Designing a minibinder against serotonin N-acetyltransferase

The target is serotonin N-acetyltransferase from Valvatida, possibly a single domain of it: MASSSSTACIRRVSEQEVHAAWLLQAGLASEEETLPEGALQIRQKVAPDLFWGYFENGRLIGFVSGGKTSRSKMAVDAKFVHDPDGCTVCLHTLRVQPDYQGKGIETILIDHLLWYVEENLKGVNKVNLICHDKLVQFYEGLHFRCLGPSDVRLGSKQWFDMEYEVTHESTGFA

The starting binder has 70 residues: MSVKDMSLEELQVLAYLLLEIIEANGGKVDASFYSGGLKEYIRDAVDIIVKMEGVSEEDKEKLRNYKEQL

In silico complex, binder last:
């Protein structure tokens, strides 16, 4: 019988692939949690190294995106604008196609982004996000700490502040 | 991050995002945490956006006030 071949990779989401990311987000999130496509386009342009996709056979299956801020916690401006001199990475979006959810792809995407930050963004000392109470244990399993209820008001849900402390490897001589 | 390289469509989206920030903060935004680079980026963007036909005069005034707070 013919076997299906699956080629999976993680790479940056290109400018041409933002539309697919937006369709994935728009199909899965409430209106108040969804960014306009143009906002994702700007985010890809200004912070492409914080916009990663999991691809299978060339198709975008899931993505993670974020930006940087000088704030210590997630806030509305950190969600919408990117401060390239910021020392905190804020994760704004993590989405995986419904048929692929619960297969570890969310973990793979977050682990990849955390690895990228630790290896490449030496000015960043933490990664923050807000999540629903159902996801607190998921992020704790990825070594985020729950800081408690967030002051952010987005829609009718209560959000929780999650924080990952970035520890950079020493590369020193002397 | 140069606004001079942004298309008019991209600037319209940026205007929308800045207005959302202003609204979420009740019209006054604490920008004391912004880097100098971010402040300059936003100032440059507002200077262009307030000259665009696709933005209402009410929204332009909100953006000017936001720029003054930086």
């Amino acid at each position: 019988m013919a076997s299906s071949s699956s080629t999976a990779c993680i790479r940056r989401v290109s400018e041409q692939e933002v539309h697919a990311a937006w369709l994935l987000q728009a199909g899965l999130a409430s209106e108040e949690e969804t960014l306009p496509e143009g906002a994702l386009q700007i985010r890809q342009k200004v912070a492409p190294d914080l916009f990663w996709g999991y691809f299978e056979n060339g198709r975008l299956i899931g993505f993670v995106s974020g930006g940087k801020t000088s704030r210590s916690k997630m806030a509305v401006d950190a969600k919408f604008v990117h401060d390239p001199d910021g020392c905190t990475v804020c994760l704004h979006t993590l989405r995986v196609q419904p048929d692929y959810q619960g297969k570890g792809i969310e973990t793979i995407l977050i682990d990849h982004l955390l690895w990228y930050v630790e290896e490449n963004l030496k000015g960043v000392n933490k990664v923050n996000l807000i999540c629903h109470d159902k996801l607190v244990q998921f992020y704790e399993g990825l070594h985020f700490r729950c800081l408690g209820p967030s002051d952010v008001r987005l829609g009718s849900k209560q959000w929780f502040d999650m924080e990952y402390e970035v520890t950079h490897e020493s590369t020193g001589f002397a | 991050m140069s606004v001079k390289d942004m298309s008019l469509e991209e600037l319209q989206v940026l205007a929308y995002l800045l207005l959302e920030i202003i609204e979420a903060n009740g019209g006054k935004v604490d920008a004391s945490f912004y880097s100098g680079g971010l402040k300059e980026y936003i100032r440059d963007a507002v200077d262009i956006i307030v000259k665009m036909e696709g933005v209402s005069e009410e929204d332009k005034e909100k953006l000017r006030n936001y720029k003054e707070q930086l």

The site has two main parts. One runs from target P36 along a helix bearing G38, A39, Q41, I42, K45 and V46. The other centres on helical V76, D77 and F80, flanked by loop residues S70, R71 and V81 to D85. The binder's first helix spans both parts, while the following loop and the start of its second helix meet the target's loops.

Every structure and binding outcome here is computed, and nothing has been measured. Each step makes one or more swaps in the current lead, the best design so far, and is judged against it.

Step 1. Q: Binder M6, in the loop before the first helix, rests against target I42. What does M6->Y do? A: The design is predicted to bind better and becomes the current lead. Y6 keeps target I42 and also reaches K45, probably because its broad ring can cover the hydrocarbon part of the lysine.

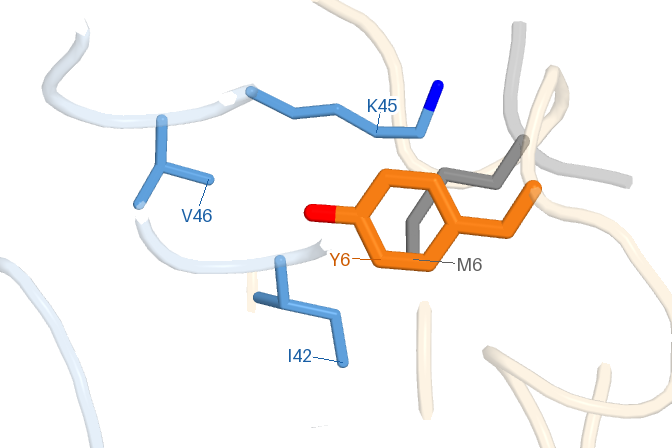
M6->Y beside target I42, K45 and V46, with the old side chain gray, the new one orange and target residues blue. In every panel, a dashed line is a polar contact in that particular model; the discussion ignores those that don't recur across predictions.

Step 2. Q: Binder L17, in the first helix, lies against target F80. How does L17->Q fare? A: The modelled interface improves greatly, and the swap is kept. Q17 still touches target F80, while binder E10 gains target I42 and binder V13 gains target P36. Glutamine may let the helix settle more favorably along the site.

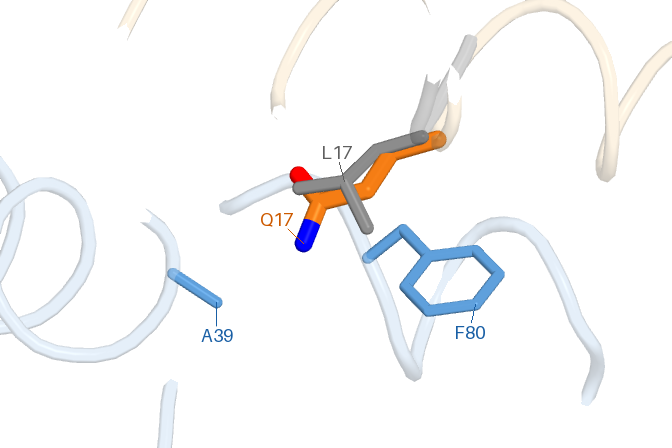
L17->Q with target A39 and F80.

Step 3. Q: Binder E10, in the first helix, touches target Q41 and I42 and forms a salt bridge with K45. What follows from E10->Q? A: The variant comes out far behind in the prediction and is dropped. The binder sits differently, with Q10 against target P36. Glutamine is about the size of glutamate but neutral, which suggests that the charge helps position the helix.

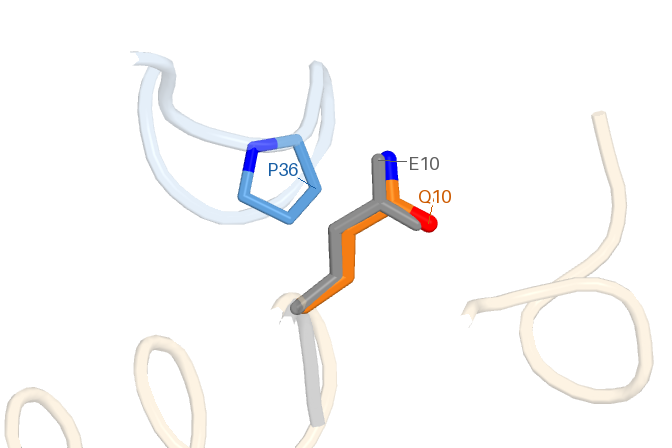
E10->Q near target P36, with the earlier binder overlaid on the variant's pose.

Step 4. Q: Binder F33, in the loop after the first helix, makes a backbone hydrogen bond to target S70, while binder G37, in the second helix, has no steady partner. What comes of F33->H/G37->A? A: The pair is predicted to stabilize the complex, and both swaps carry forward. H33 keeps the bond and now also nestles against target S70, and A37 meets target P84. Alanine also suits helices better than glycine does, but neither swap is tested alone, so the credit cannot be assigned.

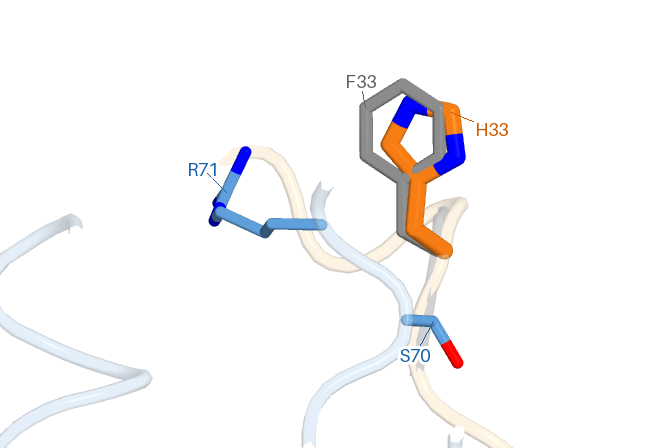
F33->H with target S70 and R71.

Step 5. Q: Binder Y34, in the same loop, touches target D77 and hydrogen bonds to it. Does Y34->F matter? A: The prediction is essentially unchanged, and the current lead keeps Y34. F34 still touches target D77 but lacks the hydroxyl for the bond. A new salt bridge from binder D30 to target R71 and a hydrogen bond from binder H33 to target D77 may compensate.

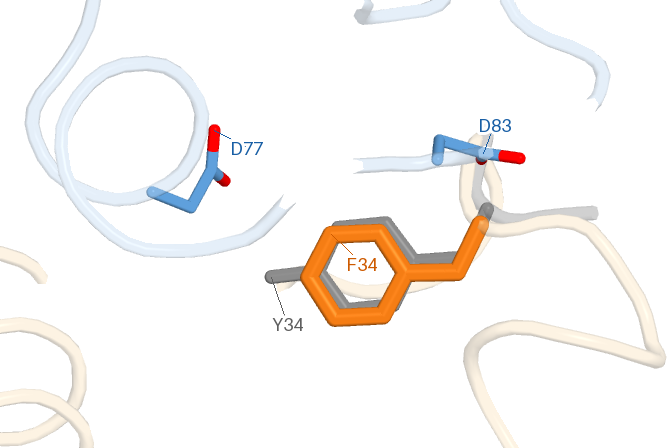
Y34->F with target D77 and D83.

Step 6. Q: Binder V13, in the first helix, sits against target P36, G38 and A39, and binder L38, in the second, against target V81 and D83. What happens with V13->I/L38->I? A: The design is far less likely to bind, by the model, and is set aside. It cannot be placed reliably on the target, so there are no contacts to explain the result.

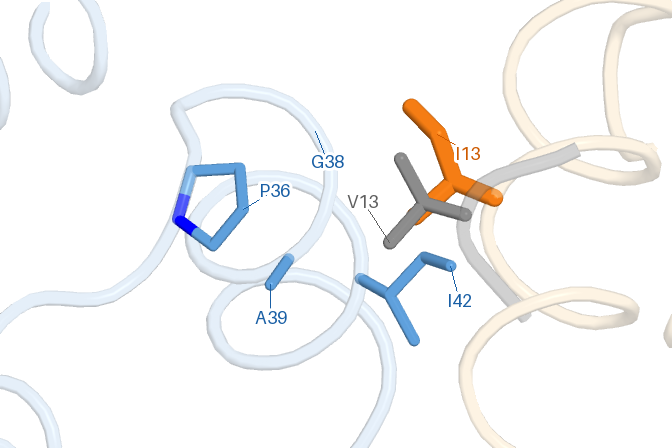
V13->I, one of the paired swaps, with target P36, G38, A39 and I42.

Step 7. Q: What about V13->I alone, at that same contact with target P36, G38 and A39? A: It is predicted to bind worse, so V13 stays. I13 trades target P36 for I42, perhaps because the extra carbon fits poorly so close to the target's helix. The milder loss suggests that L38->I adds to the damage in step 6.

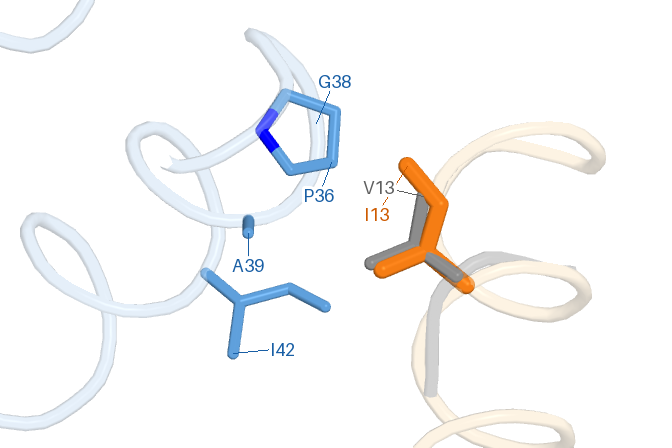
V13->I with target P36, G38, A39 and I42.

Step 8. Q: Binder I21, in the first helix, contacts target V76, D77, F80 and V81, and binder L38 contacts target V81 and D83. How does I21->Y/L38->Y compare? A: The modelled interface deteriorates, and neither swap is kept. Y21 hydrogen bonds to target R71 but leaves V76 and V81, while Y38 adds target H82. Binder Q17 and L18 gain contacts, but binder E20, A24 and Y34 lose packing, and binder E9 nears the like-charged target E37. The two rings together probably disturb a close fit.

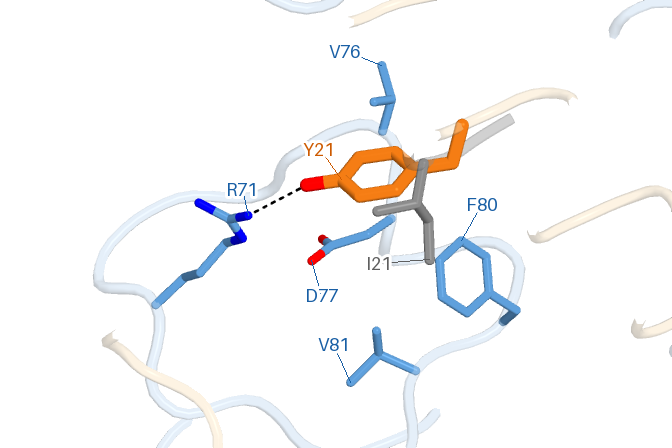
I21->Y with target R71, V76, D77, F80 and V81.

Step 9. Q: Binder E10 pairs with target K45 and lies along Q41 and I42. What is the effect of E10->R? A: It is predicted to destabilize the complex severely, so E10 remains. No dependable binding arrangement emerges. A likely cause is that arginine replaces attraction to target K45 with repulsion.

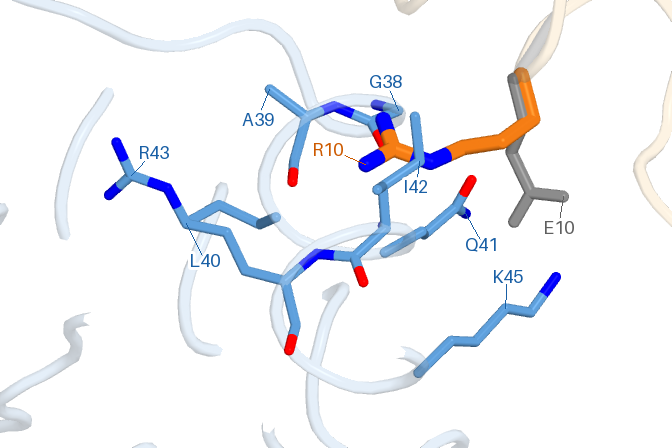
E10->R overlaid on the earlier design's pose, with target G38 to R43 and K45.

Step 10. Q: Binder Y41, in the second helix, leans on target V46. Where does Y41->D leave the design? A: It comes out far behind in the prediction and is discarded. D41 has no lasting contact with the target, and binder I21 loses target V81. Aspartate is presumably too short and polar to cover the valine.

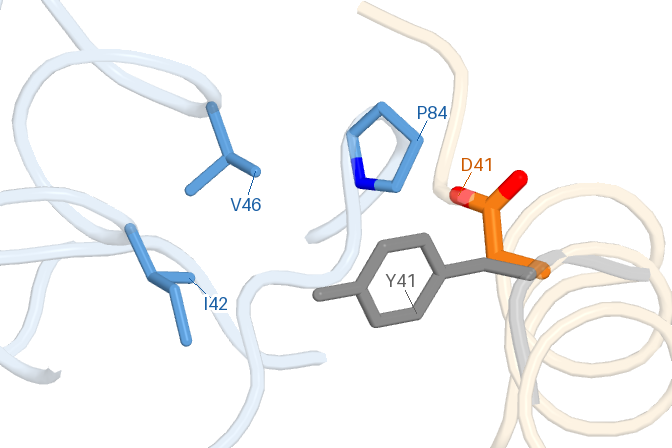
Y41->D with target I42, V46 and P84.

Step 11. Q: Binder I21 sits among target V76, D77, F80 and V81. What does I21->M bring? A: The design is predicted to bind much worse, and I21 stays. M21 loses target V76. Although binder Q17 gains target A39, binder V13 loses target P36, and binder E10 leaves target Q41 and I42 and nears the like-charged target E15. Isoleucine's compact, branched shape seems to matter beyond its being hydrophobic.

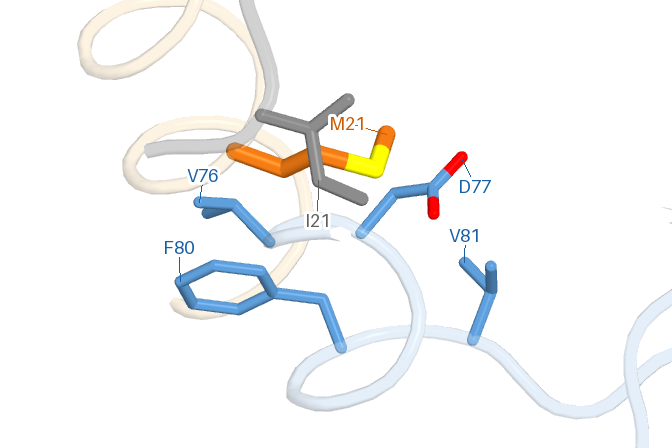
I21->M with target V76, D77, F80 and V81.

Step 12. Q: Binder Q17 rests on target F80. How does Q17->K turn out? A: Binding is far less likely, by the model, and the current lead stands. The binder's placement is too uncertain to read contacts from. One possibility is that a charge is costly to shield from water beside target F80.

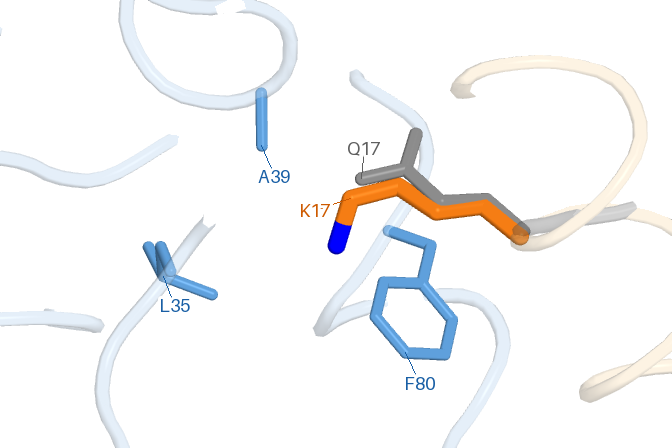
Q17->K overlaid on the earlier design's pose, with target L35, A39 and F80.

Step 13. Q: Binder L38 meets target V81 and D83. What results from L38->F? A: The modelled interface deteriorates sharply, so L38 is retained. F38 adds target H82, but binder V13, E20 and Y34 lose their packing against target P36, F80 and D77, respectively. The larger ring may lever the binder away from its other contacts.

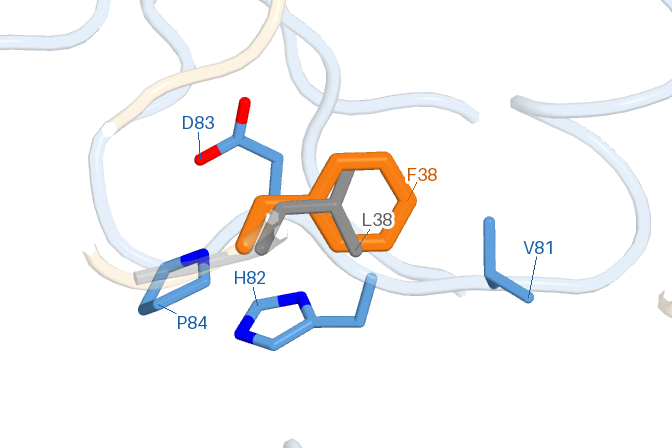
L38->F with target V81, H82, D83 and P84.

Step 14. Q: Returning to binder Q17 and its contact with target F80, what does Q17->V do? A: This variant is predicted to bind much worse and is not kept. V17 still touches target F80, but binder E10 loses target Q41 and I42, and binder V13 loses target P36. This roughly reverses the gains of step 2, suggesting that position 17 influences how the whole helix sits.

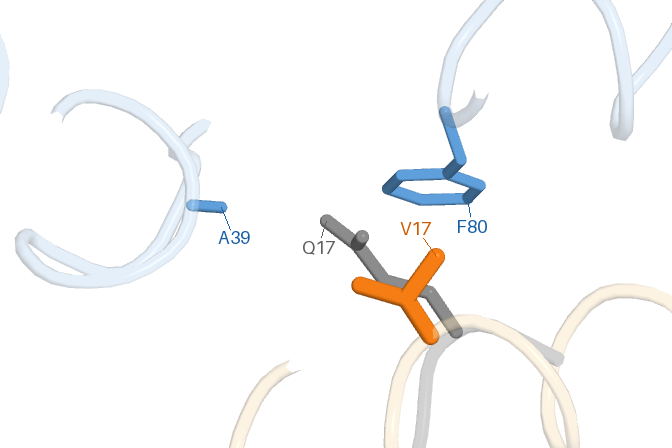
Q17->V with target A39 and F80.

Step 15. Q: Binder E10 engages target Q41, I42 and K45, and binder Q17 touches target F80. How does E10->Q/Q17->L fare? A: It comes out behind in the prediction, leaving the current lead in place. Q10 hydrogen bonds to target Q41 but makes no salt bridge, and L17 lies against target F80. The loss is smaller than with E10->Q alone, so the advantage of glutamine at binder position 17 apparently depends on E10.

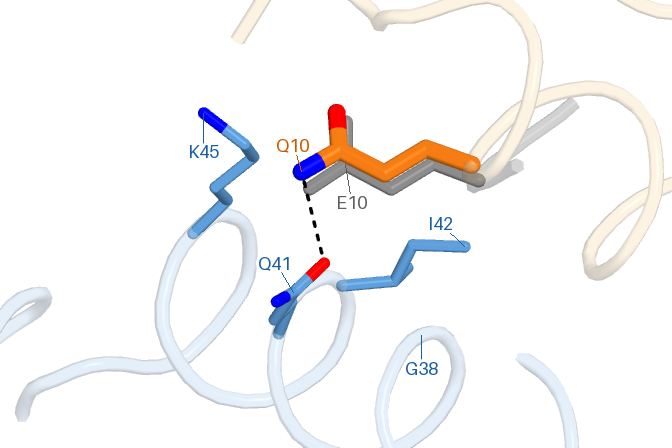
E10->Q with target G38, Q41, I42 and K45.

Step 16. Q: Starting from those same contacts, binder E10 with target Q41, I42 and K45 and binder Q17 with target F80, what does E10->Q/Q17->E do? A: The pair is predicted to destabilize the complex greatly and is dropped. The binder shifts, and Q10 only grazes target E31, T34 and P36. E17 keeps target F80 and forms a salt bridge with target R43. Net charge is unchanged, so the location of the charge seems to be what counts.

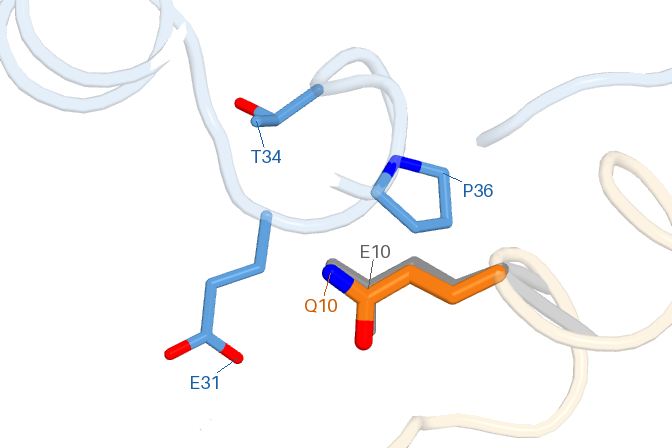
E10->Q with target E31, T34 and P36, the earlier binder overlaid on the variant's pose.

The best design overall carries M6->Y/L17->Q/F33->H/G37->A and is predicted to bind far better than the start, with a confidently modelled interface: MSVKDYSLEELQVLAYQLLEIIEANGGKVDASHYSGALKEYIRDAVDIIVKMEGVSEEDKEKLRNYKEQL

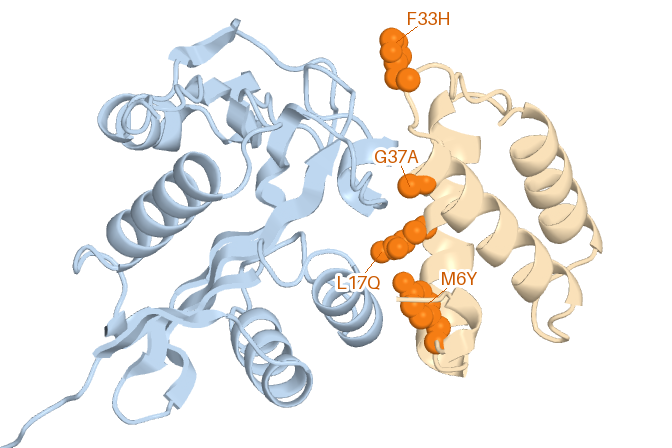
The final complex, with the target pale blue, the binder pale orange and the side chains that differ from the start as orange spheres.

What does this target want from a binder? Along the target's stretch from P36 to V46, the predictions favor glutamate at binder position 10 to pair with target K45, and a small valine at 13 against target P36, G38 and A39. They also favor tyrosines at binder positions 6 and 41, which cover target I42, K45 and V46.

Around target F80, they favor glutamine at binder position 17, provided E10 is present, along with isoleucine at 21 and leucine at 38. Binder D30, H33 and S35 hydrogen bond to target R71, S70 and D83, respectively. Binder H33 and A37 are favored as a pair, and position 34 accepts either tyrosine or phenylalanine.

The predictions argue against removing or reversing the charge at binder position 10, putting lysine or valine at 17, and replacing the ring at 41 with aspartate. They also disfavor the larger or reshaped side chains tried at 13, 21 and 38, where a new local contact tends to come with losses elsewhere.